# Substitutions in a nanobody directed at an EthD domain-containing protein

The target was an EthD domain-containing protein from a candidate division KSB1 bacterium, possibly a single domain of it: MTQQTVASSIQPLHHLYIIRNPGAVARFLENHSAILSSTLIEARRKIESHFGSQSPVILEVMRDPELHDFATLFVYGKTSLSPDEAGKRLRQFDREWFLKQSHAVLELLNFDVEYE

The starting nanobody, numbered sequentially along its chain, was: QVQLQESGGGLVQAGGSLRLSCAASGRTDIINIMGWFRKAPGKEREFVAAIGLYLGTTYYADSVKGRFAFSRDNAKNTVYLQMNSLKPEDTAVYYCVARLRLRRRYTKLSDLYYWGQGTQVTVSS

All structures and binding outcomes described here were computed, not measured.

## G52E

G52, in the binder's CDR2, only grazed the target's F70 and E107. Mutant G52E was classed as sharply lowering predicted affinity, and the starting design remained the incumbent. The glutamate lay against F70 and binder R101 gained a salt bridge to E107, but binder Y54 and L55 lost their backbone hydrogen bonds to E107. A carboxylate so near another acid probably disturbed the loop's grip on that residue.

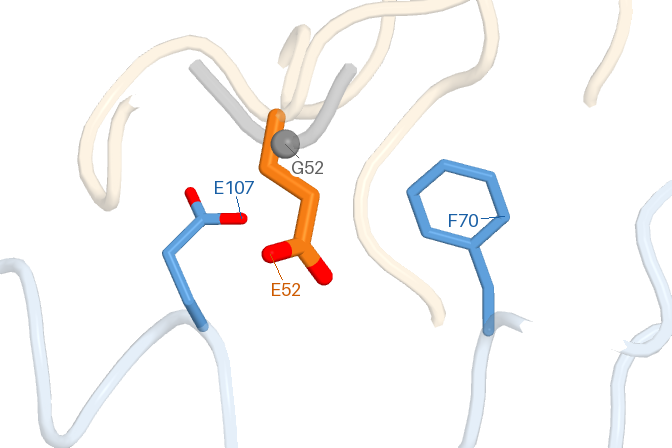
G52E beside target F70 and E107, with the old side chain gray, the new one orange and target residues blue. Here and below, any dashes link polar atoms that lie close in one sampled model; the text goes by what most predictions agree on, which may be fewer bonds.

## Y54F

Y54, also in CDR2, rested on the target's helical H103 and E107, with a backbone hydrogen bond to the latter. Relative to the incumbent, predicted binding was essentially unchanged, and Y54F was not retained. Phenylalanine made the same contacts, suggesting that the hydroxyl contributed little.

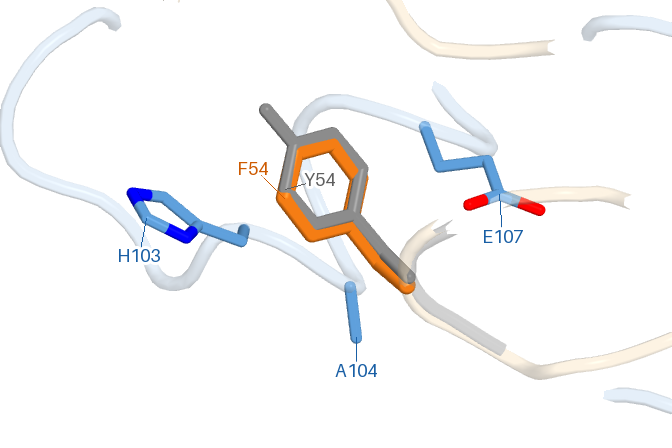
Y54F with target H103, A104 and E107.

## N32Y/L55F

N32 in CDR1 brushed the target's E107, while L55 in CDR2 lay against A104, E107 and L108 and hydrogen-bonded to E107 through its backbone. With N32Y/L55F, modelled binding deteriorated, and the pair was discarded. Y32 contacted E107 and bonded to its backbone, and F55 kept the leucine's partners. These contacts did not explain the decline, and neither substitution could be singled out.

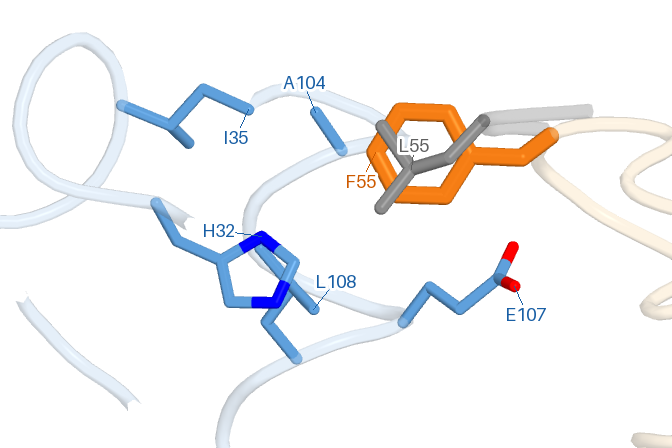
L55F with target H32, I35, A104, E107 and L108.

## A50Y/L53F/L102F

In CDR2, A50 touched the target's F70 and L53 skimmed E107; in CDR3, L102 met F74 and made a backbone hydrogen bond to N110. These substitutions undermined the predicted interaction and were dropped. Y50 additionally reached L67 and F53 stayed peripheral, but F102 lost the bond to N110. Binder Y59 also left F70, and binder R104 left L90 and D94. The added bulk may have displaced neighbouring residues.

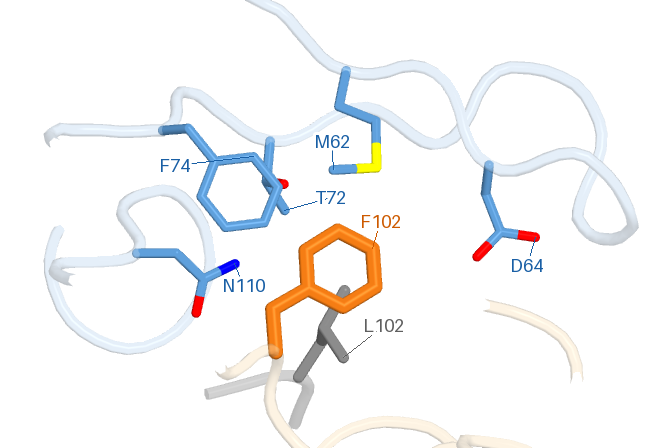
L102F with target M62, D64, T72, F74 and N110.

## R105P

R105 in CDR3 formed salt bridges with the target's E60 and E114, lay across F74 and Y76 and hydrogen-bonded to Y76, although it sat near the like-charged R20. Predicted affinity of R105P was lower than that of the incumbent, which was kept. Proline made only glancing contact with D112, so in this background nothing appeared to compensate for the arginine's lost interactions.

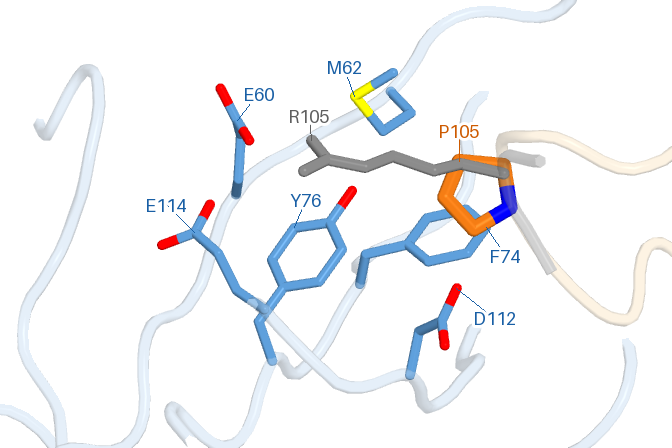
R105P with target E60, M62, F74, Y76, D112 and E114.

## L102P/R105T

This mutant replaced both L102, the binder's contact with target F74 and N110, and the salt-bridging R105. It was classed as affinity-lowering in the prediction and set aside. P102 preserved the leucine's contacts, while T105 touched F74 and D112 and bonded to D112 through its backbone. The salt bridges at 105 disappeared, as did binder R104's contacts with L90 and D94, plausibly accounting for the decline.

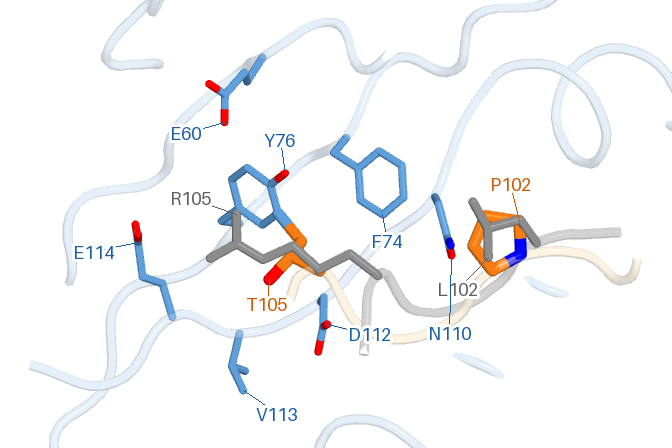
R105T and L102P with target E60, F74, Y76, N110, D112, V113 and E114.

## I51A/L109I/Y113F

I51 in CDR2 was marginally in contact with the target's F70. In CDR3, L109 rested on P65, and Y113 lay against E66 and hydrogen-bonded to D64. Against the incumbent, computed binding held steady, and nothing was carried forward. A51 and I109 behaved like their predecessors, whereas F113 lost the hydrogen bond but reached L67. That contact, or a new one between binder N32 and E107, may have offset the loss.

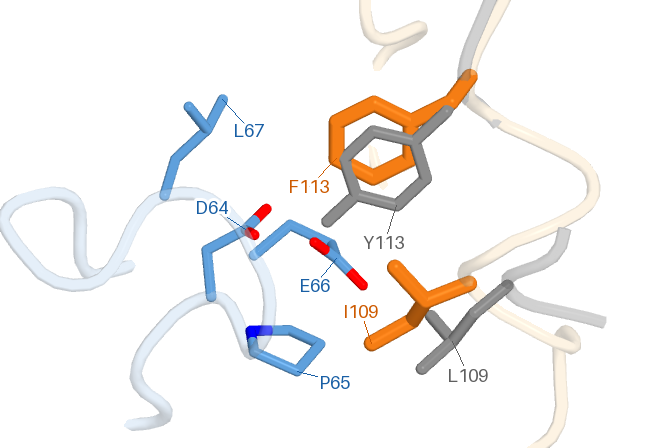
Y113F and L109I with target D64, P65, E66 and L67.

## G52V/R105M

Here the binder's G52, at the edge of target F70 and E107, was replaced together with R105, the partner of E60 and E114. Predicted binding deteriorated, leaving the incumbent in place. V52 met only F70. M105 spread over M62, F74, Y76 and D112 and made a backbone bond to D112, but could not form salt bridges. Their loss was a possible cause, though valine's effect was not isolated.

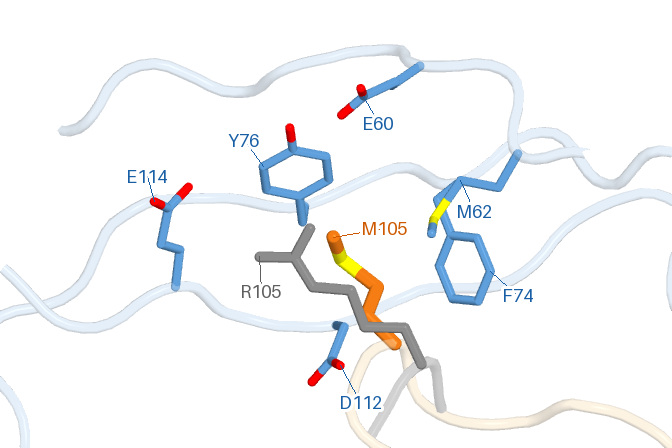
R105M with target E60, M62, F74, Y76, D112 and E114.

## G52Y

The binder's G52, lacking a side chain, had little hold on the target's F70 and E107. G52Y reinforced the predicted interaction and became the incumbent. Tyrosine lay against F70, E107 and L108 and hydrogen-bonded to the backbone of A71. Binder N32 also settled against E107, while L55 relinquished its side-chain contact there. A long, neutral ring with a polar tip apparently bridged the target's loop and helix as glutamate and valine had not.

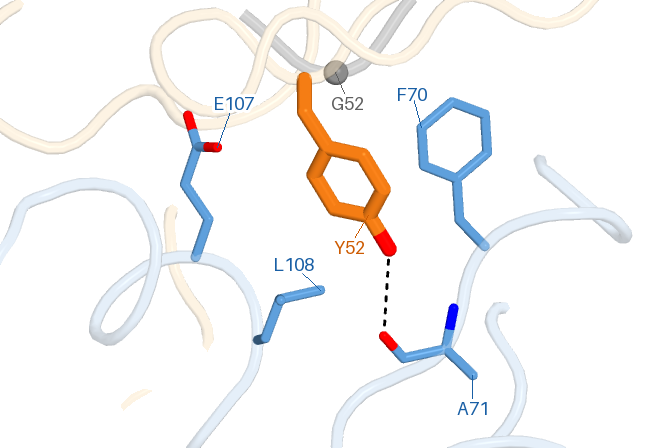
G52Y with target F70, A71, E107 and L108.

## L55F/Y113F

Binder L55 now touched the target's I35, A104 and L108, and Y113 lay against D64 and E66, hydrogen-bonded to D64. Predicted affinity of L55F/Y113F was far below the incumbent's, and the mutant was rejected. F55 exchanged I35 for the target's H32, while F113 gained L67 but lost its hydrogen bond. Since Y113F had been tolerated in another combination and L55F had appeared in an earlier decline, a poor fit of the ring at 55 was the likelier, but unproven, cause.

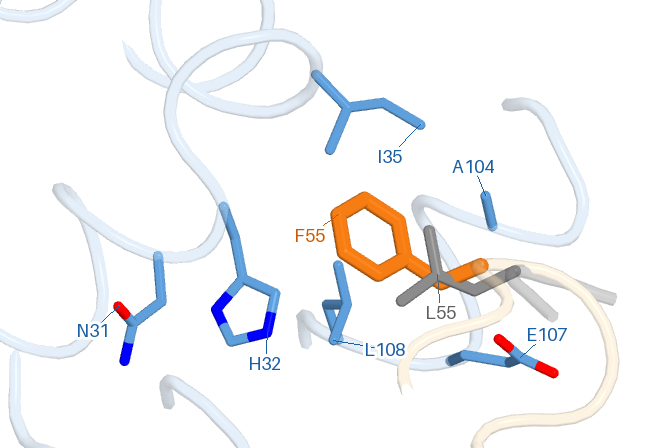
L55F with target N31, H32, I35, A104, E107 and L108.

## N32L/R105P/Y113H

At this stage binder N32 contacted the target's E107 and bonded to its backbone. R105 engaged F74, Y76, D112 and E114, still close to R20, and Y113 engaged D64 and E66. The triple mutant was classed as enhancing predicted affinity and became the incumbent.

L32 lay against L106 and E107, and H113 kept the bond to D64 while touching P65 and E66. Binder R99 gained a hydrogen bond to T72, and framework W115 reached E66. P105 had no stable partner, and binder R104 left D112. Because R105P alone had been unfavourable earlier, the gain perhaps came from the other substitutions, or from proline acting differently in this background.

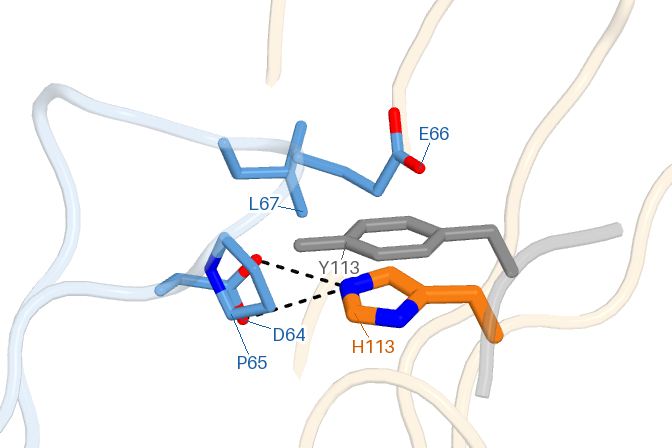
Y113H with target D64, P65, E66 and L67.

## Y54F in the N32L/G52Y/R105P/Y113H background

Binder Y54 still rested on the target's H103 and E107, with its backbone bonded to E107. Relative to the incumbent, modelled binding persisted about unchanged, and Y54F was not adopted. The ring kept its contacts, and binder R103 gained one with F111. The hydroxyl again seemed dispensable.

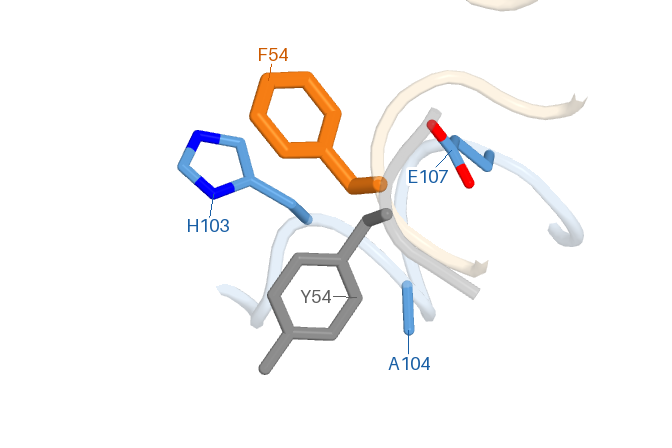
Y54F with target H103, A104 and E107.

## L102P/Y106G

In CDR3, L102 touched the target's N110, whereas Y106 had no lasting contact. With L102P/Y106G, predicted binding improved, and this mutant became the incumbent. P102 stayed against N110, G106 made a backbone hydrogen bond to D112, and binder P105 came to rest on L90. Glycine's flexibility, perhaps combined with proline's restraint, may have let the loop approach the target's strand, although the two effects were not separated.

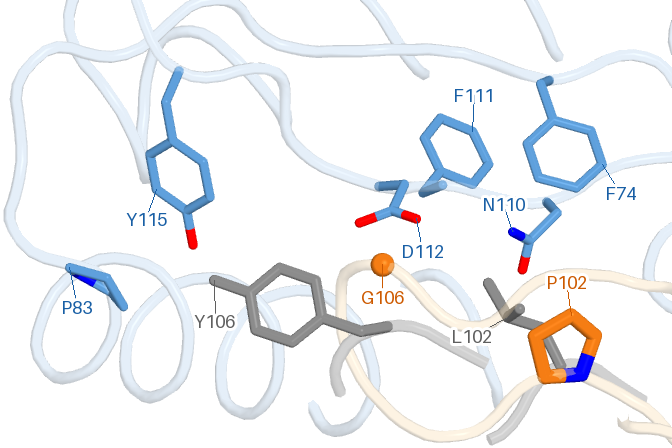
L102P and Y106G with target F74, P83, N110, F111, D112 and Y115.

## I33E/R101M/S110D

I33 in CDR1 lay against the target's L67 and F70. In CDR3, R101 was only loosely in touch with target L99 and L106, and S110 with P65. These substitutions severely undermined the predicted interaction and were discarded. No reliable binding pose emerged, so new contacts could not be assigned. Placing a charge against hydrophobic L67 and F70 was a plausible cause, as was adding negative charge near an acidic loop.

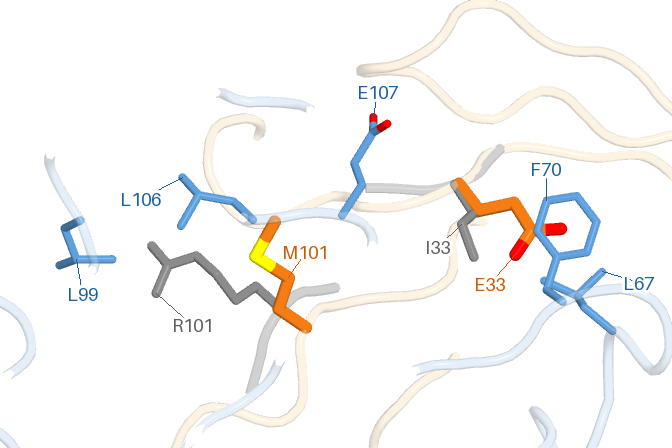
I33E and R101M, laid onto the earlier design's pose, with target L67, F70, L99, L106 and E107.

## Y52V/P105I

Binder Y52 spanned the target's F70, E107 and L108 and bonded to A71, while P105 rested on L90. Predicted affinity of Y52V/P105I was much lower, and the incumbent stood. The pose shifted: V52 retained only F70, and I105 met F74 and Y76, with a backbone bond to D112. Binder L32 lost L106, and framework F37 and R45 lost E66. Removing the tyrosine's bridge probably contributed, given its earlier benefit alone.

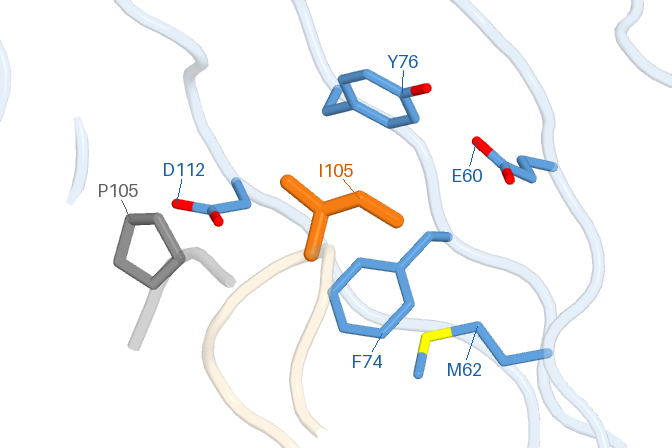
P105I, with the old binder laid onto the new pose, beside target E60, M62, F74, Y76 and D112.

## A50G

The methyl group of A50 in CDR2 touched the target's F70. Mutant A50G was classed as preserving predicted affinity and was not retained. Glycine scarcely reached F70, suggesting that the methyl added little where other binder residues already covered that ring.

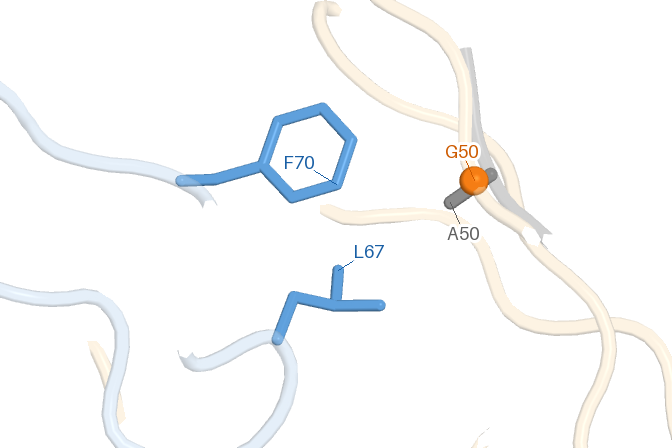
A50G with target L67 and F70.

## The resulting design

The best design carried N32L/G52Y/L102P/R105P/Y106G/Y113H. Its interface was modelled with confidence, and its predicted binding far exceeded that of the starting nanobody.

Its sequence was: QVQLQESGGGLVQAGGSLRLSCAASGRTDIILIMGWFRKAPGKEREFVAAIYLYLGTTYYADSVKGRFAFSRDNAKNTVYLQMNSLKPEDTAVYYCVARLRPRRPGTKLSDLHYWGQGTQVTVSS

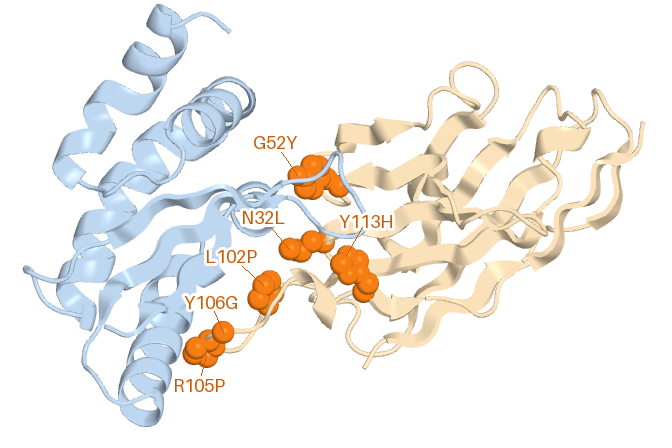
The whole final complex, with the target pale blue, the binder pale orange and side chains differing from the start as orange spheres.

## What the predictions favoured at this target

The predictions favoured hydrophobic cover for the target's L67 and F70, supplied by binder I33, F37, F47 and Y59. The clearest single gain was tyrosine at binder 52, linking F70 and A71 to the helix bearing E107 and L108. Along that helix, the best design placed leucines at binder 32 and 55 and an aromatic ring at 54, where tyrosine and phenylalanine were interchangeable, while the backbone of 53–55 hydrogen-bonded to E107.

The target's acidic D64 and E66 were met by basic or hydrogen-bonding side chains: binder R45, R99 and H113. Near target L90, N110 and D112, the predictions favoured a CDR3 with prolines at 102 and 105 and glycine at 106, but only as tested in combination; replacing R105 in the starting design was consistently unfavourable.

The clearest thing to avoid was glutamate at binder 52. Valine at 52, phenylalanine at 55, added aromatic bulk at 32, 50, 53 and 102, and I33E/R101M/S110D also accompanied weaker predicted binding, although these were tested only in groups.